A nanobody against a RelE/ParE family toxin

The target was a type II toxin-antitoxin system RelE/ParE family toxin from Gammaproteobacteria.

Target sequence: MKTVVETENFEKKSNKIWTESEKEDFITWIAVRYKDGDVISGAQGVRKVRWRQGHSGKSGGVRVIYFNYLDDGEVWLLDIYPKNQQDNIKPTDAKKLKGDAK

Starting nanobody, numbered sequentially like the target: QVQLVESGGGLVQAGGSLRLSCAASGFTISTYATHWYRQAPGKEREWVAAIFRVNDATHYADSVKGRFTISRDNAKNTVYLQMNSLKPEDTAVYYCNVMRYRPRRDLTSYWGQGTQVTVSS

Folding the sequences together gives this model.
């Protein structure tokens, strides 16, 4: 189980998308399942994962951008956006999110 | 005092069933996400299943999908793991873990002591 850290960017965006309980459910899952997300090629280990909860008949789910810092035992949540508004994140943007987080 | 107690383990033949219980005292289990893990001798602890707060959503490891069912009984303050079609590779100590996240990066968790499950061929 990893420590989960919200960046300021993630906190602000997730508060507009999720209820407190929805955010908690994701965080308690990613703390354990941080390896389930796809590595973004060329983004120095930044990962993306889709998360969907509850509503099968709606435009649902989000994509979360995150990084697992091995030396700190921490998972840093970098960005979130609704799936229906997604373009694939560019590797350079993913690297920038990681670099800006610390 | 906050406590989680697992029970329901034992010796069972392959193809058999067991129901594990994770009973909470000192807190309300439905306000936490609950996970089951298992640890076989000489192996790292492996995640098995979870039940979450929103809509009682459930998730399972691929190795147990279709065979195991996690559920919660709020009146008894207890989470269950129904294990069907048991295989020798399911032999392990099974642990329940509850987790709660607070907005300021506080991940709170509690563990039970574990219950042994042994599946004979």
């Amino acid at each position: 189980m990893k420590t989960v850290v919200e960046t300021e960017n993630f906190e602000k965006k997730s508060n507009k998308i999720w209820t407190e309980s929805e955010k908690e459910d994701f965080i308690t899952w990613i703390a354990v399942r941080y390896k389930d997300g796809d590595v973004i090629s060329g983004a120095q280990g930044v990962r993306k994962v889709r998360w969907r909860q509850g509503h099968s008949g709606k435009s649902g789910g989000v994509r979360v951008i995150y990084f697992n810092y091995l030396d700190d035992g921490e998972v840093w949540l970098l960005d979130i956006y609704p799936k229906n508004q997604q373009d694939n994140i560019k590797p350079t943007d993913a690297k920038k999110l990681k670099g800006d987080a610390k | 005092q906050v406590q989680l107690v697992e029970s329901g383990g034992g010796l069972v033949q392959a193809g058999g069933s067991l129901r594990l219980s994770c009973a909470a005292s000192g807190f309300t289990i439905s306000t936490y996400a609950t996970h089951w893990y298992r640890q076989a001798p000489g192996k790292e602890r492996e995640w098995v299943a979870a039940i979450f707060r929103v809509n009682d959503a459930t998730h399972y490891a691929d190795s147990v999908k279709g065979r195991f069912t996690i559920s919660r009984d709020n009146a008894k303050n207890t989470v269950y793991l129904q294990m069907n079609s048991l295989k020798p590779e399911d032999t392990a100590v099974y642990y329940c873990n509850v987790m709660r996240y607070r907005p300021r990066r506080d991940l709170t968790s509690y563990w039970g002591q574990g219950t042994q499950v042994t599946v004979s061929s």

All structures and outcomes here were computed, and none was measured in an experiment.

Once leucine was introduced in place of the binder's Phe52, in CDR2, the predicted interaction strengthened. Phenylalanine had rested against the target's Asp25, Trp29 and Trp51. Leucine kept Asp25 and Trp51, while the binder's His59 took over Trp29 and its His35 reached the target's Val32. The smaller hydrophobic side chain may have let its neighbors settle closer. Leu52 was carried forward.

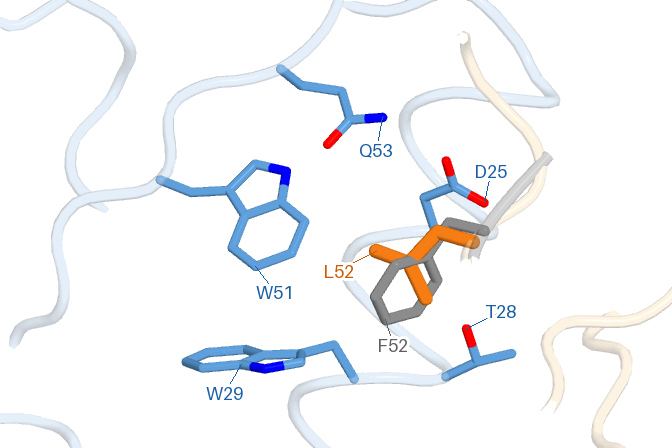
Leucine (orange) in place of Phe52 (gray), with the target's Asp25, Trp29 and Trp51 (blue). Dashes in these pictures mark polar contacts in a single prediction; the text follows the consensus of the predictions, so the two can differ.

The design with valine in place of Leu52 and arginine in place of Tyr101, in CDR3, lost much predicted strength against the best design so far. It could not be placed reliably on the target. Tyr101 had hydrogen-bonded to the target's Glu6 and lain against Ile27, an arrangement that flexible, charged arginine might not reproduce, though the shorter valine could equally have been responsible.

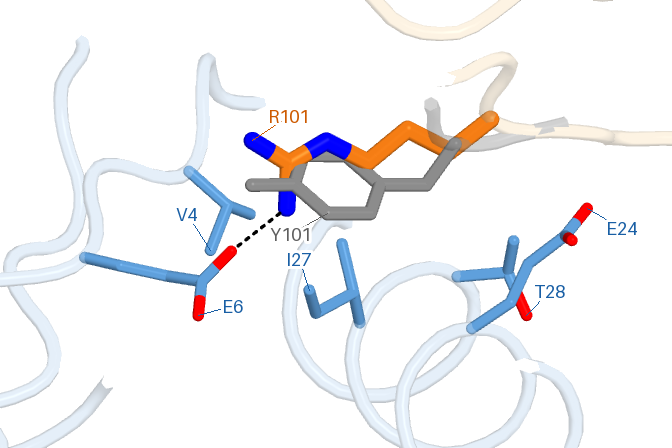
Arginine in place of Tyr101, with the target's Glu6, Glu24 and Ile27.

Aspartate in place of Thr31, in CDR1, with lysine in place of Arg53, in CDR2, gave what was likely a better binder, and both changes were kept. Position 31 still only grazed the target's Glu24. Lysine preserved arginine's salt bridge to Glu24 and backbone hydrogen bond to Asp25. Elsewhere, the binder's His35 gained a hydrogen bond to the backbone of the target's Thr28, while its Asn55 left the target's His55.

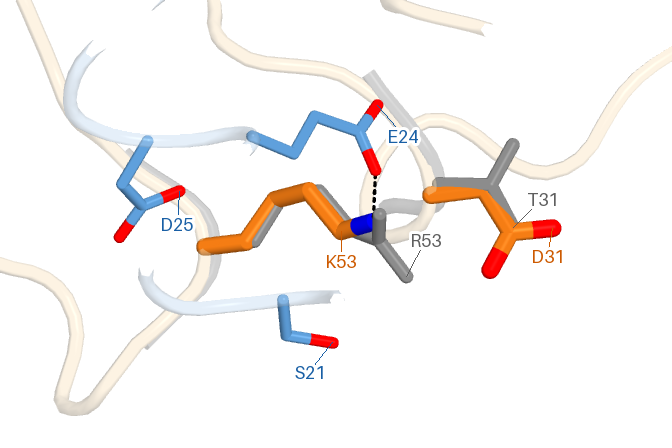
Lysine in place of Arg53 and aspartate in place of Thr31, with the target's Glu24 and Asp25.

There was reason to expect much weaker binding with isoleucine in place of Ala33, tyrosine in place of Leu52 and arginine in place of Lys53. No dependable model of the complex emerged. Ala33, in CDR1, had sat against the target's Thr28, and Leu52 against Asp25 and Trp51. All three replacements were bulkier, so crowding was a plausible cause.

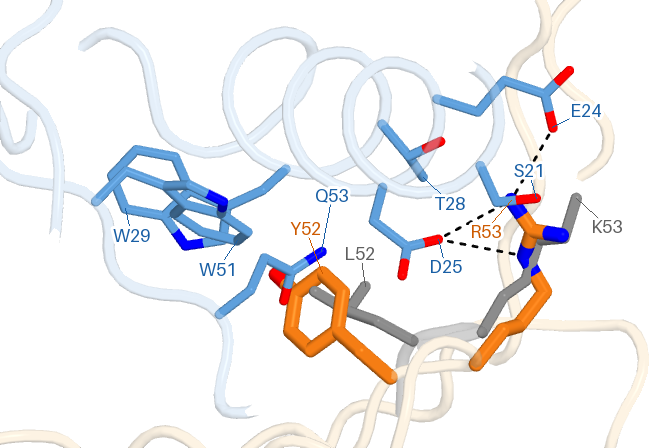
Arginine in place of Lys53 and tyrosine in place of Leu52, with the target's Glu24, Asp25 and Trp51.

Given phenylalanine in place of Tyr101, the design was expected to fall short of the best design so far. The ring still met the target's Ile27, and the backbone hydrogen bond to Glu24 survived, but all contact with Glu6 vanished. Since only a hydroxyl had been removed, its hydrogen bond to that carboxylate appeared to matter.

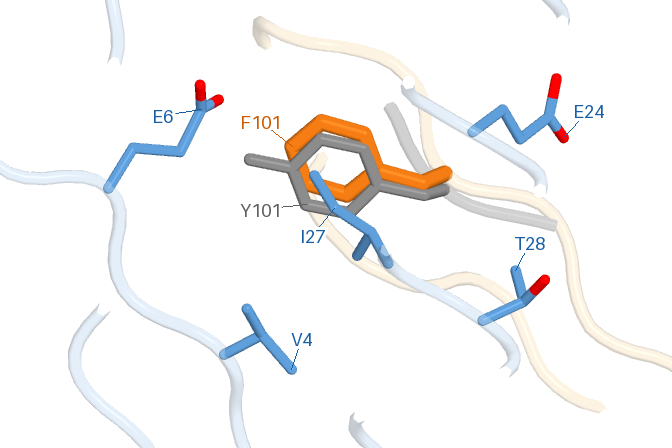
Phenylalanine in place of Tyr101, with the target's Glu6, Glu24 and Ile27.

As a result of arginine in place of Lys53, predicted affinity decreased. Both residues made the same contacts with the target's Glu24 and Asp25, although the binder's Leu107 now lost the target's Met1 and Thr28. The local contacts did not explain the preference, but this lone reversal suggested that lysine had contributed to the earlier gain.

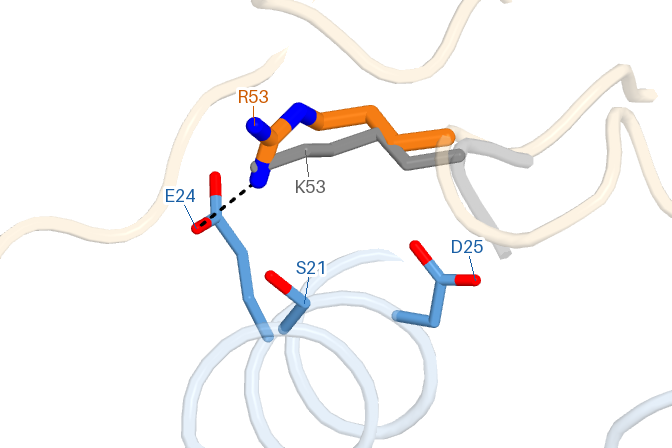
Arginine in place of Lys53, with the target's Ser21, Glu24 and Asp25.

Once tyrosine stood in place of His59, asparagine in place of Arg100 and aspartate in place of Leu107, the modelled interaction weakened greatly. Tyrosine, in CDR2, kept the target's Trp29 and Trp51, and position 100 remained peripheral. Asp107, in CDR3, gave up leucine's contacts with the target's Met1 and Thr28, and the binder's Met99 lost Thr28 and Val32. A carboxylate probably suited this largely nonpolar patch poorly, though it was not tested alone.

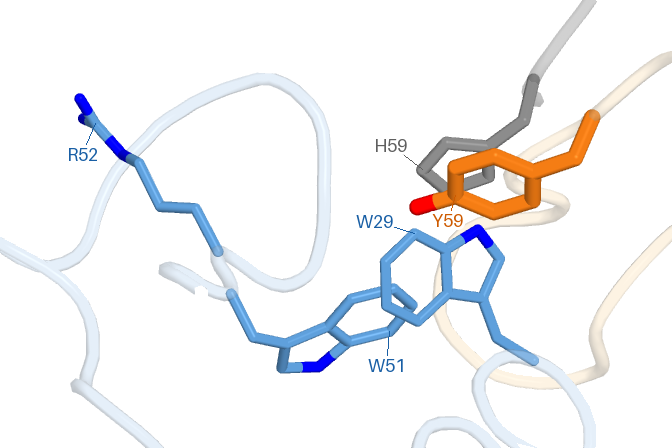
Tyrosine in place of His59, with the target's Trp29 and Trp51.

The design with isoleucine in place of His35 and histidine in place of Asn55 was predicted to bind far less strongly than the best design so far. Isoleucine, in CDR1, could not supply histidine's hydrogen bond to the backbone of the target's Thr28, and only brushed Val32. The new CDR2 histidine lost asparagine's contact with the target's Gly54. Either loss might have loosened the fit.

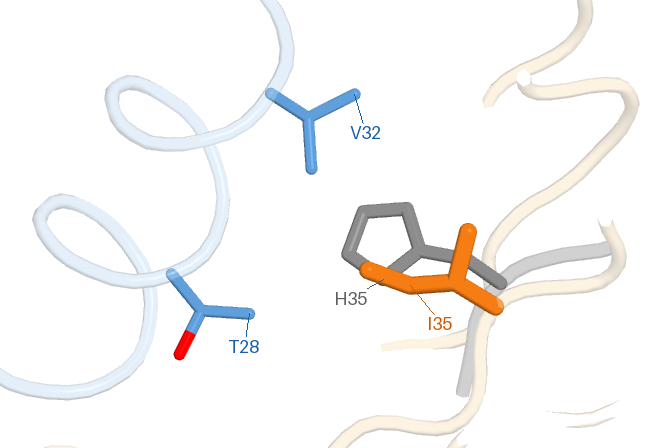
Isoleucine in place of His35, with the target's Thr28 and Val32.

Isoleucine in place of Val54 and asparagine in place of His59, both in CDR2, made a likely poorer binder. Isoleucine retained valine's contacts with the target's Ser21, Glu22 and Asp25. Asparagine, however, lost Trp51 and scarcely reached Trp29, and the hydrogen bond from the binder's His35 disappeared. The target's tryptophans seemed to favor a ring at position 59, although the two changes were not separated.

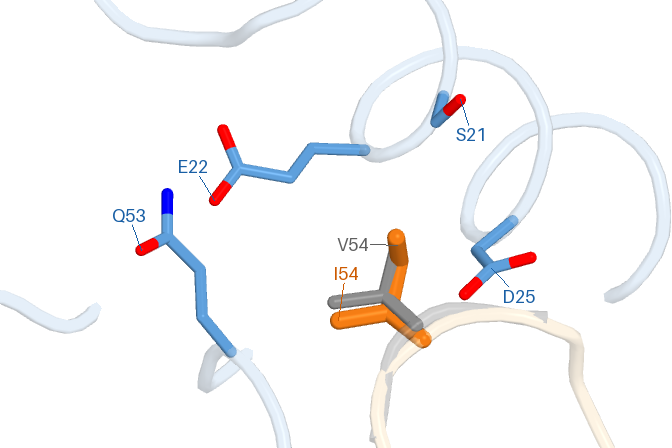
Isoleucine in place of Val54, with the target's Ser21, Glu22 and Asp25.

Proline in place of Lys53, arginine in place of Met99 and isoleucine in place of Leu107 gave reason to expect much weaker binding. The binder's position on the target became uncertain. Proline has neither the charge for a salt bridge to the target's Glu24 nor an amide hydrogen to donate. Arginine put a charge where Met99, in CDR3, had met the target's Met1, Thr28 and Val32. Either could have been disruptive.

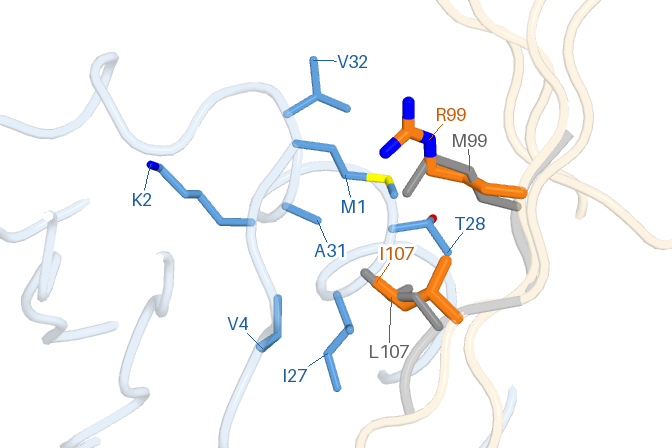
Arginine in place of Met99 and isoleucine in place of Leu107, with the target's Met1, Thr28 and Val32.

Given glycine in place of Pro103 and isoleucine in place of Leu107, the design was expected to surpass the best design so far, and it was carried forward. Position 103 made no lasting contact in either form. Ile107 kept the target's Met1, but Thr28 lost its contacts with binder positions 33 and 107 and its hydrogen bond from His35. Meanwhile the binder's Arg105 gained the target's Val5. A more flexible CDR3 may have allowed this shift, but neither change could be credited alone.

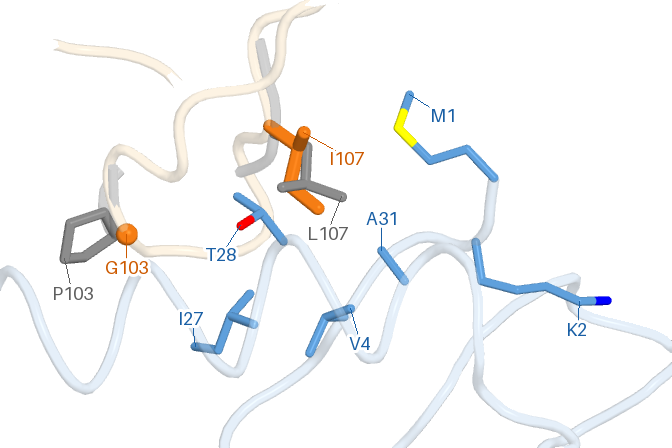
Isoleucine in place of Leu107 and glycine in place of Pro103, with the target's Met1, Val4 and Thr28.

With serine in place of Ala57 and tyrosine in place of His59, predicted affinity held about level, and neither change was adopted. Serine, in CDR2, came just within reach of the target's Gln53 and Gly54, and tyrosine covered Trp29 and Trp51 as histidine had. This tolerance suggested that the earlier large loss involving Tyr59 came from its companion changes.

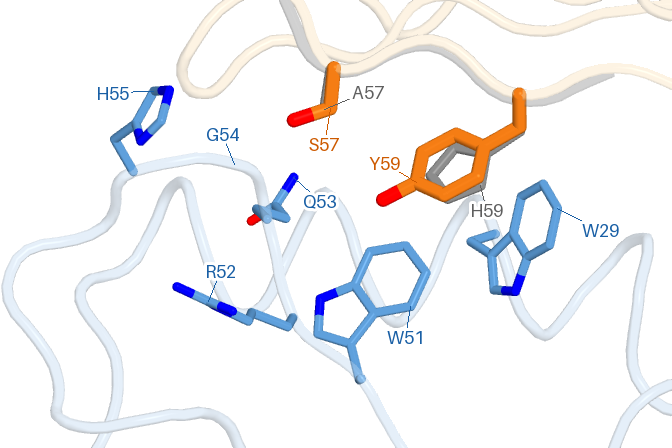
Tyrosine in place of His59 and serine in place of Ala57, with the target's Trp29, Trp51 and Gln53.

Once lysine was introduced in place of Leu52, arginine in place of Tyr101 and tryptophan in place of Arg105, the predicted interaction weakened sharply. No trustworthy binding arrangement was found. Arg105 had lain along the target's Thr3 and Val5 and formed a salt bridge with Glu74, which tryptophan could not do. With Leu52's hydrophobic side chain and Tyr101's ring also gone, no single cause stood out.

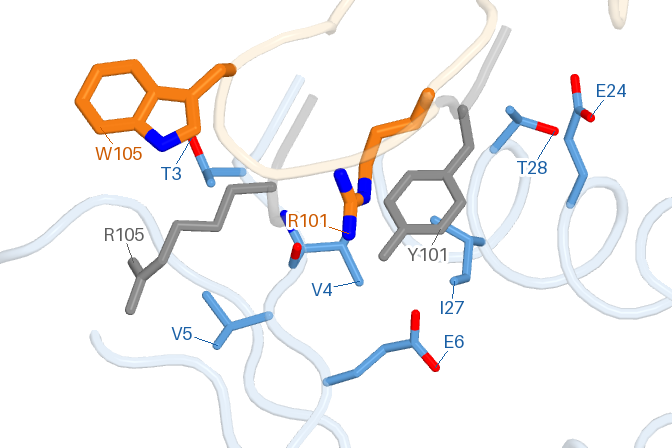
Arginine in place of Tyr101 and tryptophan in place of Arg105, laid onto the earlier design's pose, with the target's Thr3, Val5 and Glu6.

The design with phenylalanine in place of Tyr101, now alongside Gly103 and Ile107, lost predicted strength against the best design so far. The ring stayed against the target's Glu24 and Ile27, but the hydrogen bonds to Glu6 and Glu24 both disappeared. The bond to Glu6 was missing in both phenylalanine designs, again pointing to the hydroxyl.

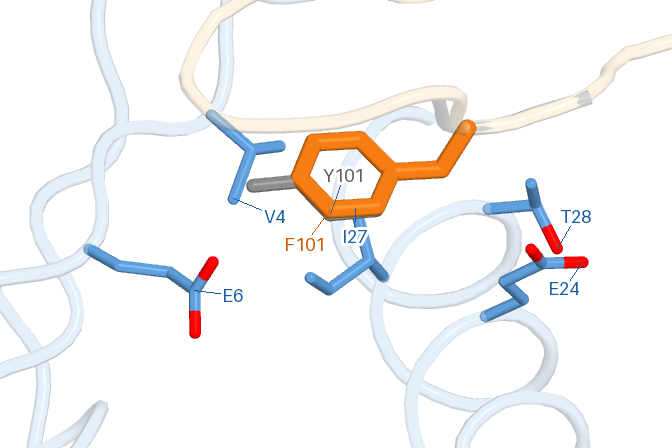
Phenylalanine in place of Tyr101, with the target's Glu6, Glu24 and Ile27.

Tyrosine in place of Lys53, phenylalanine in place of His59 and tryptophan in place of Tyr101 produced what was likely a far poorer binder. Phe59 kept both target tryptophans. Tyr53 traded the salt bridge to the target's Glu24 for a hydrogen bond and lost the bond to Asp25. Trp101 reached the target's Lys23 but formed neither of tyrosine's hydrogen bonds. Added aromatic surface apparently could not replace these polar links.

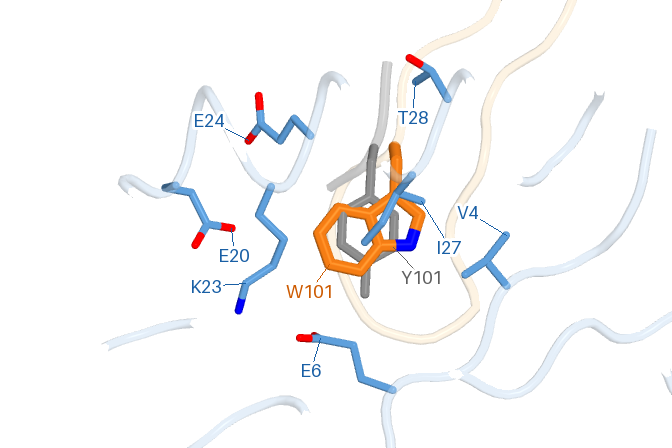
Tryptophan in place of Tyr101, with the target's Glu6, Lys23, Glu24 and Ile27.

There was reason to expect that glycine in place of Ala33 and valine in place of Ile107 made binding much weaker. Glycine gave up a faint contact with the target's Thr28, valine no longer reached Met1, and the binder's His35 lost the target's Val32. Each change removed only one carbon, yet together they may have left gaps in the interface.

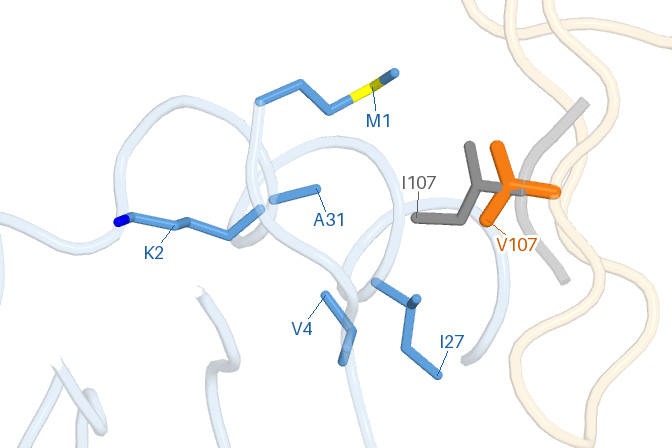
Valine in place of Ile107, with the target's Met1, Val4 and Ile27.

Given serine in place of Ala57, phenylalanine in place of His59 and leucine in place of Met99, the design was expected to outdo the best design so far, and all three changes were kept. The binder's Ser57 and Val54 both gained the target's Gln53. Phe59 held Trp51 but lost Trp29, while Leu99 held Met1 and Thr28 but lost Val32. The binder's Tyr101 also lost its backbone hydrogen bond to Glu24. With so much surrendered, the contacts did not clearly explain the gain.

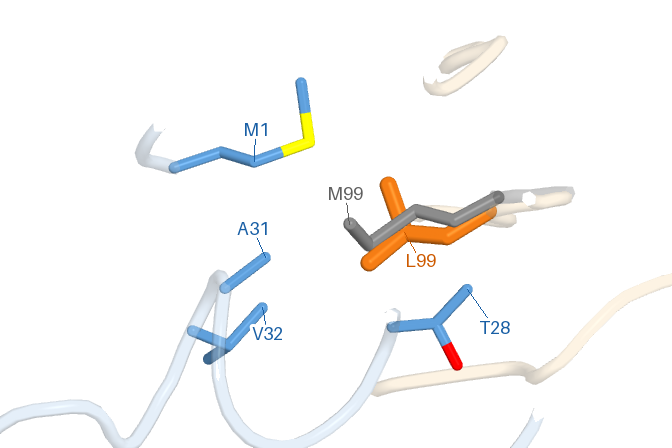
Leucine in place of Met99, with the target's Met1, Thr28 and Val32.

This design was the best overall, with a confidently modelled interface and far stronger predicted binding than the starting nanobody.

Final sequence: QVQLVESGGGLVQAGGSLRLSCAASGFTISDYATHWYRQAPGKEREWVAAILKVNDSTFYADSVKGRFTISRDNAKNTVYLQMNSLKPEDTAVYYCNVLRYRGRRDITSYWGQGTQVTVSS

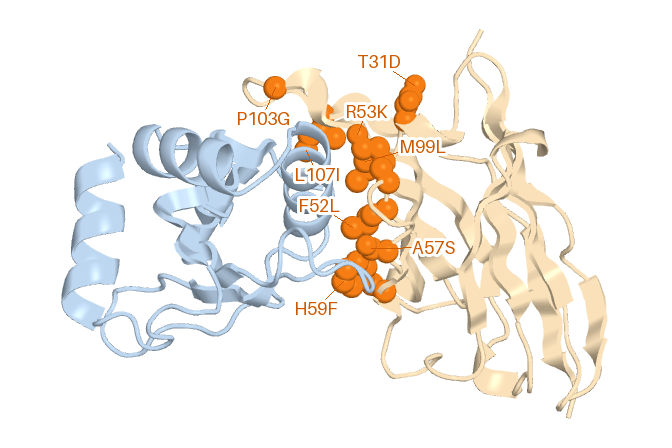
The whole final complex, with the target pale blue, the binder pale orange and the side chains that differ from the start as orange spheres.

The predictions favored a binder that answered the target's acidic residues with well-matched polar groups. The clearest preferences were tyrosine at binder position 101, bonding to the target's Glu6, and lysine over arginine at 53, pairing with Glu24. Arg105 paired with the target's Glu74, though its value was never isolated, and the backbone at binder positions 53 and 54 bonded to Asp25.

Around these links, the predictions favored leucine at binder position 52 and a ring at 59 against the target's Trp51, His35 against Val32, and medium-sized hydrophobic side chains at 99 and 107 against Met1. They disfavored removing the hydroxyl of Tyr101. On the less certain evidence of combined changes, they also disfavored charges at 52, 99 or 107, loss of the positive charge at 53, either more or less bulk at 33, and a shorter side chain at 107.